A nanobody against the bacterial chemotaxis protein CheY

The surface we are looking at lies mostly in the C-terminal half of CheY, where an exposed strand runs beside a helix and several loops. A nanobody covers this patch using all three of its CDR loops. Structures and effects on binding all come from computer modelling, with nothing measured.

Here is the target: MNPEANQPTVLLVDDDRELVEMLSGFLAGHALTIRTAGSPALAEPLLKRGGIDLVLLDYMLPGETGMQFLRRMRQQGIEAPVVMLTARGDPIDRVLGLELGADDYVAKPFDPRELLARIRAVLRRTGTQRDAAPLAAYRFGPFTLDAVARTLNLARAGQANQEPIDLTSAEFKLLMAFAQNPRQTLSREELTRAVQPGNYEPLARAVDVQIARLRKKLLAAAPEHDLIATVRGEGYVFTPPRA

And here is the starting nanobody: QVQLQESGGGLVQAGGSLRLSCAASGNTLIILATGWYRQAPGKERELVASITDLGFINYADSVKGRFTISRDNAKNTVYLQMNSLKPEDTAVYYCAAQVIYDVEGDPRDPSTMDYWGQGTQVTVSS

The two are predicted to dock like this:
Amino acid sequence: MNPEANQPTVLLVDDDRELVEMLSGFLAGHALTIRTAGSPALAEPLLKRGGIDLVLLDYMLPGETGMQFLRRMRQQGIEAPVVMLTARGDPIDRVLGLELGADDYVAKPFDPRELLARIRAVLRRTGTQRDAAPLAAYRFGPFTLDAVARTLNLARAGQANQEPIDLTSAEFKLLMAFAQNPRQTLSREELTRAVQPGNYEPLARAVDVQIARLRKKLLAAAPEHDLIATVRGEGYVFTPPRA
Amino acid sequence: QVQLQESGGGLVQAGGSLRLSCAASGNTLIILATGWYRQAPGKERELVASITDLGFINYADSVKGRFTISRDNAKNTVYLQMNSLKPEDTAVYYCAAQVIYDVEGDPRDPSTMDYWGQGTQVTVSS
Repeated sequence: MNPEANQPTVLLVDDDRELVEMLSGFLAGHALTIRTAGSPALAEPLLKRGGIDLVLLDYMLPGETGMQFLRRMRQQGIEAPVVMLTARGDPIDRVLGLELGADDYVAKPFDPRELLARIRAVLRRTGTQRDAAPLAAYRFGPFTLDAVARTLNLARAGQANQEPIDLTSAEFKLLMAFAQNPRQTLSREELTRAVQPGNYEPLARAVDVQIARLRKKLLAAAPEHDLIATVRGEGYVFTPPRA
Repeated sequence: QVQLQESGGGLVQAGGSLRLSCAASGNTLIILATGWYRQAPGKERELVASITDLGFINYADSVKGRFTISRDNAKNTVYLQMNSLKPEDTAVYYCAAQVIYDVEGDPRDPSTMDYWGQGTQVTVSS
């Protein structure tokens, strides 16, 4: 076995064995080399040896909090990018973490695909990984919707690089629902469920506003592709061109 | 990167029931949709039922009301509950997974699927 020498290495520091096992399996399948440590004490020698491109750091660790560990790392000159994994209800941790040099925060429980997108965004900012081919994607017209990175890219004629199109989380989820149901009318109820599942969602937002924003972004990027149509009294339909 | 293993096929009398299972292993979180296809001798492989990672379900008209697709994310397993079986349901049943999806094509076309199981025989006697 000859692993890719240029794959980024991610250190996962978390004492939750089930989470570590799940994330290690998931992330390893996405062109990442994963190392794990169940505590700051176990993580520190790995970081001092070098070769770690990003740290996933749990806030609640045995002995020393993730924030205390981050402070120590920075004081020792360790500059590896850090994404903090936090529990809901830790509001002060976000501010303090950014002041201590965390690069992003992800709240538990999280969608592993969303975590991967944040990992990739941090790695892209550091120049470690760029424009990787999607592992799971929907393609329609000139667009590629990367389901794992949660990004939308436009391929323009005569350009070698794809142009990213910024989507909010709601816009991404709506486009995912449309891509999974091409040429099928989706009700406002179905579209609302795709954006905000569960019992504790915020009070109903007009999904119509979010669809209008998404449609406008797609048309601005590719005016010849009006991909979302209203079906009066029923909802919306995604109408990609047929091959 | 993804492996699919079907189970649950066999011989059953008309009007009976079977439950097929498709266990996925490997990098299963990249699966966007899982489908059951079937192929009778001399016929083309056709979609029976599919379920996306967001939970959207499609059925072939010939099985609506008789077959139910479901997913157990904890086990990485997709099930096909087949009730009120008919001799016409006799076929090899295949599980398939989609990780790259060209929305411009026919999503029911078997060519849109990236990984396939080995198939399991279902035989419905009269």

Residues are numbered sequentially along each chain, with no antibody numbering scheme. At the outset, CDR1 rests on target L135 to Y138, and CDR2 lies against the helix around target Q180. CDR3 pairs its backbone with target A137 and R139, and sets its V103 among target Y138, F140, A179, P182, F238 and P240. Each step makes one mutation in the parent, meaning the best nanobody so far.

Step 1. We begin in CDR3 with G105→V, and the modelled interface improves greatly. The glycine backbone hydrogen-bonds to target R183, whereas valine makes no lasting contact. Its neighbours change, though: binder I100 now packs against target A136 and A137, and binder Y101 against target P182, while binder V103 loses its packing on target R139. Perhaps replacing a flexible glycine steadies the loop. We carry V105 forward.

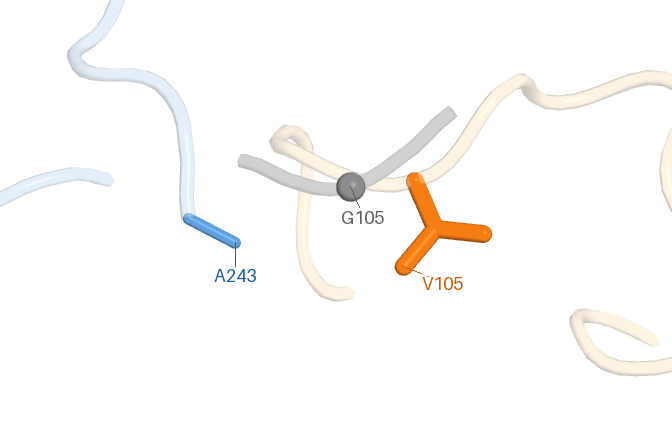
G105→V near target A243, with the old side chain in gray, the new one in orange and target residues in blue. Throughout, dashed lines are the polar contacts of just the one model drawn; the text counts only contacts that most of the models share.

Step 2. In CDR2, F56→L makes the nanobody much less likely to bind, by the model. The phenylalanine lies against target A177 and N181, at the end of the helix. With leucine, the model cannot place the nanobody reliably. Leucine is hydrophobic too, so the likely loss is the reach and flat face of the ring. We keep F56.

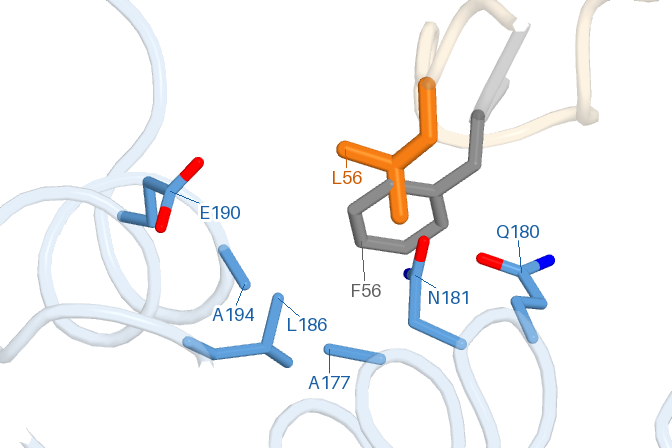
F56→L with target A177, Q180, N181, L186, E190 and A194.

Step 3. The CDR1 mutation L32→W is predicted to be strongly deleterious. Leucine nestles against target A136, A137, Y138 and A147, a largely nonpolar spot beside the strand. The tryptophan variant has no trustworthy binding arrangement, so we can only infer that its double ring is too bulky here. The parent stands.

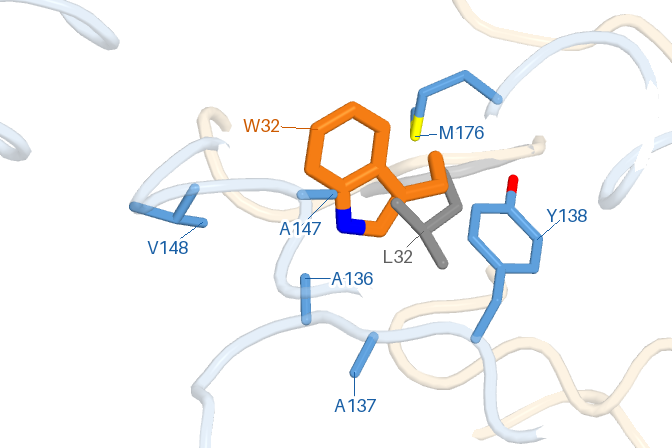
L32→W, laid onto the parent's pose, with target A136, A137, Y138 and A147.

Step 4. Back in CDR3 we make E104→D, and predicted affinity is far lower. In this parent, the glutamate rests against R242 and A243, the target's last two residues. Aspartate keeps the charge but is one carbon shorter, and the complex becomes uncertain. Reach may matter in this version of the loop, though the contacts do not establish that. E104 stays.

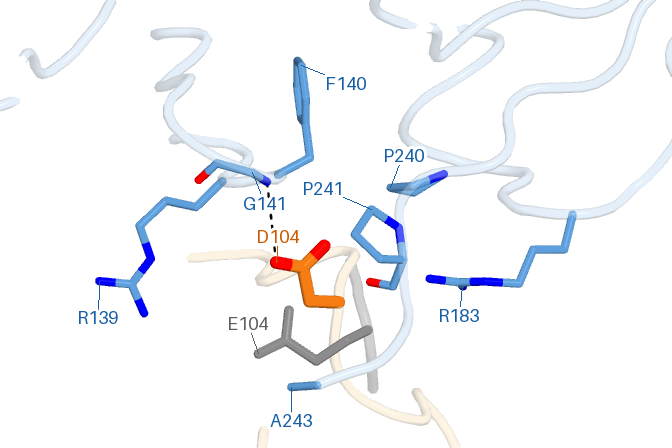
E104→D with target R139, G141, R183, P241 and A243.

Step 5. With D53→R in CDR2, the modelled interface deteriorates sharply. Aspartate hydrogen-bonds to target Q180, and the arginine variant finds no convincing position on the target. The mutation reverses the charge and adds considerable length, and either could disturb a close polar contact with the helix. We set it aside.

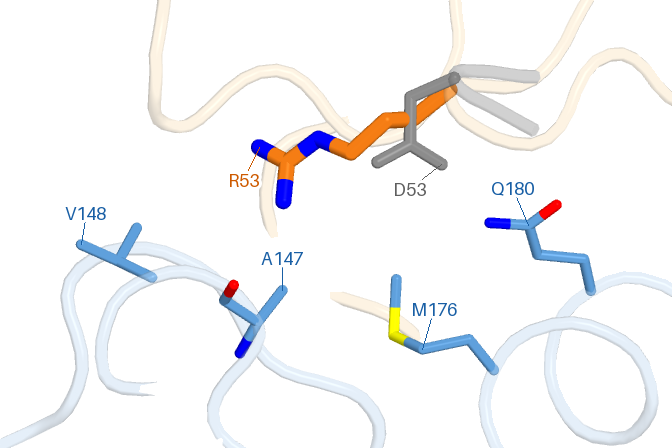
D53→R, laid onto the parent's pose, with target A147, V148, M176 and Q180.

Step 6. We return to CDR1 for L32→Y, and the nanobody is far less likely to bind, by the model. Leucine's fit against target A136 to Y138 and A147 again gives way to an unreliable complex. Two aromatic replacements with the same result suggest that this spot suits a compact aliphatic side chain. Leucine remains.

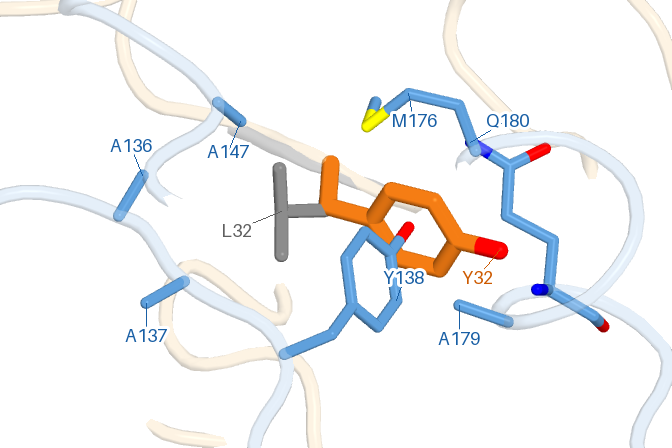
L32→Y, laid onto the parent's pose, with target A136, A137, Y138 and A147.

Step 7. Next comes D53→S in CDR2, which is predicted to be beneficial. Serine hydrogen-bonds to target Q180, just as aspartate does, so the contacts alone do not explain the gain. One reading is that a small neutral group supplies the bond without the cost of partly burying a charge. The new parent carries S53 along with V105.

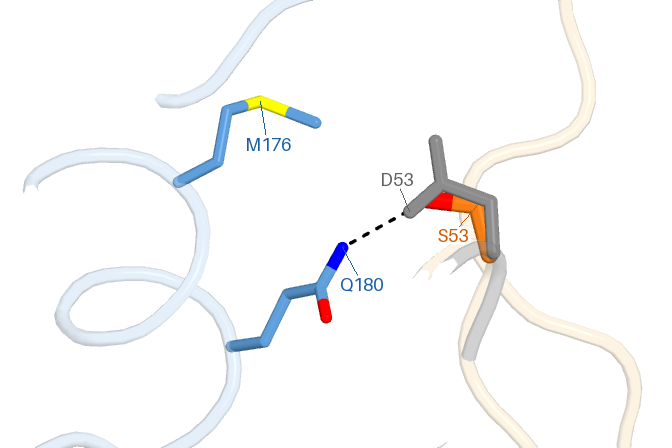
D53→S with target M176 and Q180.

Step 8. After I100→Y in CDR3, predicted affinity is higher. Isoleucine packs against target A136, while tyrosine lies on A137, in the strand itself. Binder V99 loses its packing on target A136, and binder E104 gains a salt bridge to target R139. The broad ring may seat CDR3 better along the strand, although we cannot separate its own contact from the new charge pair. Y100 joins the parent.

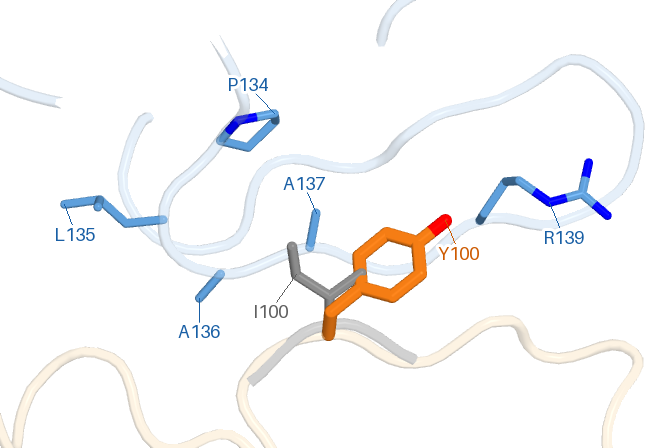
I100→Y with target L135, A136, A137 and R139.

Step 9. Two residues along, D102→E leaves predicted affinity much lower. The aspartate forms a salt bridge with target R139. Glutamate offers the same charge, yet the model no longer settles on a binding arrangement. Presumably the extra carbon misplaces the carboxylate or disturbs the loop where it pairs with the strand. We retain D102.

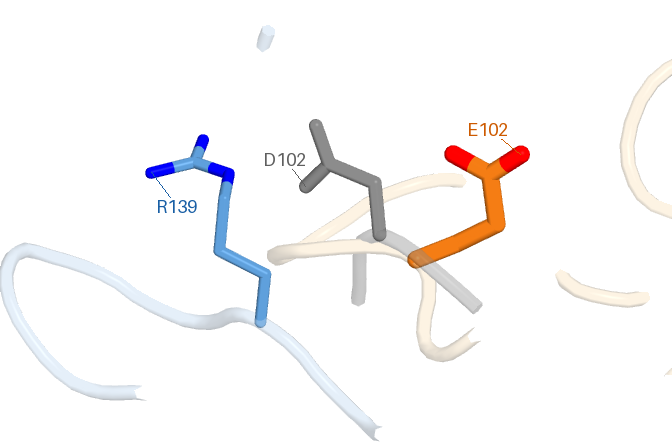
D102→E, laid onto the parent's pose, with target R139.

Step 10. The CDR3 mutation V105→E is predicted to be neutral. Valine only grazes target R183, and glutamate makes a backbone hydrogen bond to it. The nanobody shifts, adding packing of binder I30 on target A136 and binder Y100 on target R124, plus a backbone bond from binder V99 to target A136. These bring no net gain. That such different side chains perform alike fits the idea that the earlier benefit comes from replacing glycine. V105 stays.

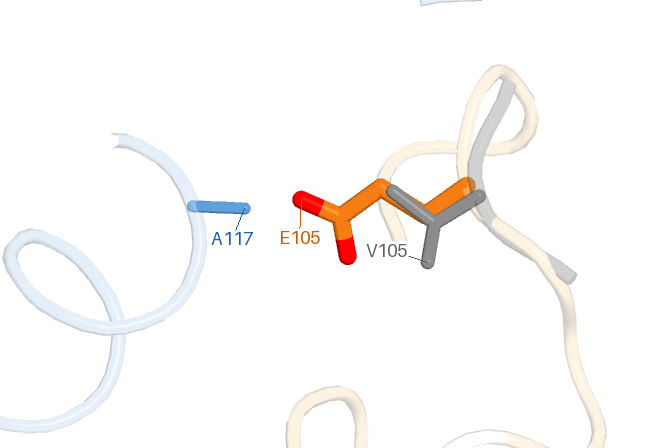
V105→E near target A117, with the parent laid onto the new pose.

Step 11. Further along CDR3, P107→F leaves the modelled interface essentially unchanged. Proline touches target P182, whereas phenylalanine finds no consistent partner. That contact appears dispensable, perhaps because binder Y101 and V103 also cover P182. With nothing gained, we keep proline.

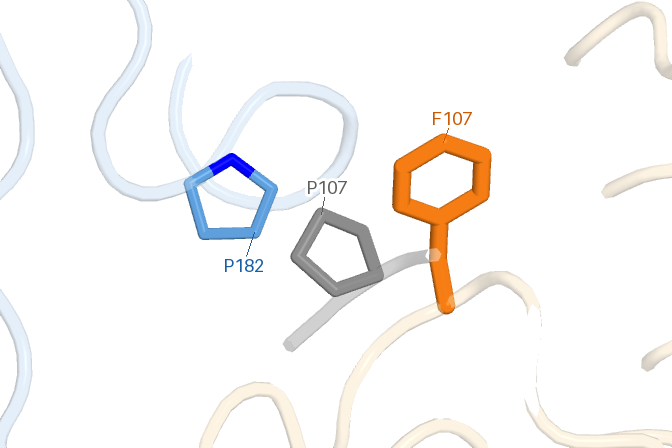
P107→F with target P182.

Step 12. When we make S53→G in CDR2, the modelled interface deteriorates substantially. Serine's hydrogen bond to target Q180 disappears, and glycine holds no stable contact. The nanobody also moves, and binder E104 loses its packing against target R242. Taken with aspartate and arginine, this suggests that the position needs a short side chain able to hydrogen-bond, though glycine's flexibility may contribute. S53 is retained.

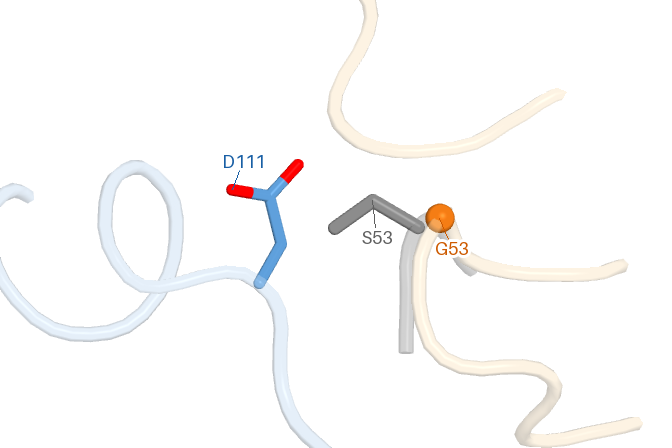
S53→G near target D111, with the parent laid onto the new pose.

Step 13. In CDR1, I30→G makes little difference to predicted affinity. Isoleucine packs against target L135, while glycine merely brushes target A136 and V148, and binder L32 loses contact with target A137. Since a whole side chain can go at no evident cost, this packing seems peripheral. The parent is unchanged.

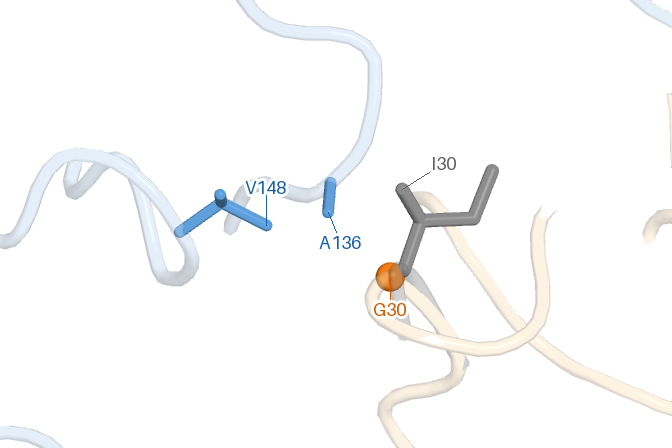
I30→G with target A136 and V148, the parent laid onto the new pose.

Step 14. We try E104→D in CDR3 again, now with S53 and Y100 present, and it is predicted to be neutral. Here glutamate forms a salt bridge with target R139, hydrogen-bonds to the backbones of G141 and A243, and packs along P241 to A243. Aspartate gives up G141 and some packing, but pairs with both R139 and R183 and hydrogen-bonds to R242 and A243. Binder V103 loses contact with target Y138. The new bonds plausibly offset the losses. Compare step 4: the same mutation fares differently in another parent, and we cannot say which intervening change is responsible. We keep E104.

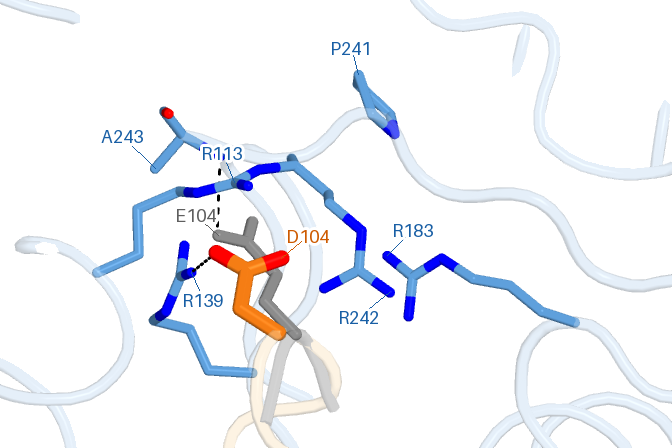
E104→D with target R139, R183, P241, R242 and A243, the parent laid onto the new pose.

The best design overall carries D53→S, I100→Y and G105→V. Its modelled interface is confidently placed and greatly improved over the start.

Its sequence is: QVQLQESGGGLVQAGGSLRLSCAASGNTLIILATGWYRQAPGKERELVASITSLGFINYADSVKGRFTISRDNAKNTVYLQMNSLKPEDTAVYYCAAQVYYDVEVDPRDPSTMDYWGQGTQVTVSS

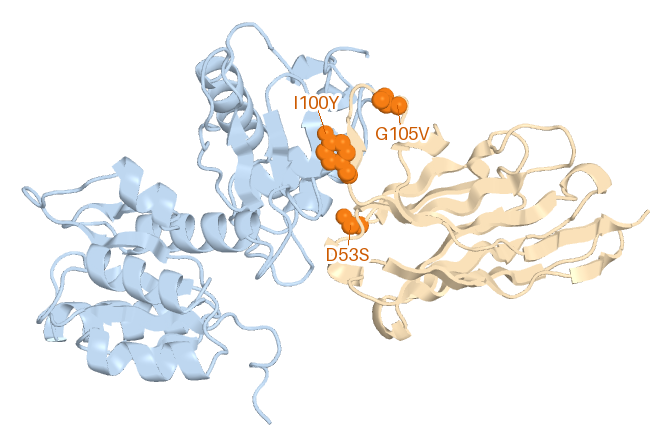
The final complex, with the target in pale blue, the nanobody in pale orange and the side chains that differ from the start as orange spheres.

So what does this target want? The predictions favor a CDR3 that pairs with the strand at target A137 and R139, through the backbones of binder V99, Y101 and V103, and tucks V103 into the adjoining hydrophobic patch. Those three residues are never mutated, so their importance is inferred from contacts. Around them, the model prefers tyrosine at binder position 100, aspartate at 102 facing target R139, and valine or glutamate over glycine at 105. At 104, glutamate is the safer acid, since aspartate's effect depends on the parent.

Against the helix, the predictions favor a small neutral hydrogen-bonding residue at binder position 53 for target Q180, and a phenylalanine ring at 56. In CDR1 they favor leucine at 32, while positions 30 and 107 each tolerate the one replacement tried. They argue against aromatic bulk at 32, arginine or glycine at 53, leucine at 56, and a longer acid at 102.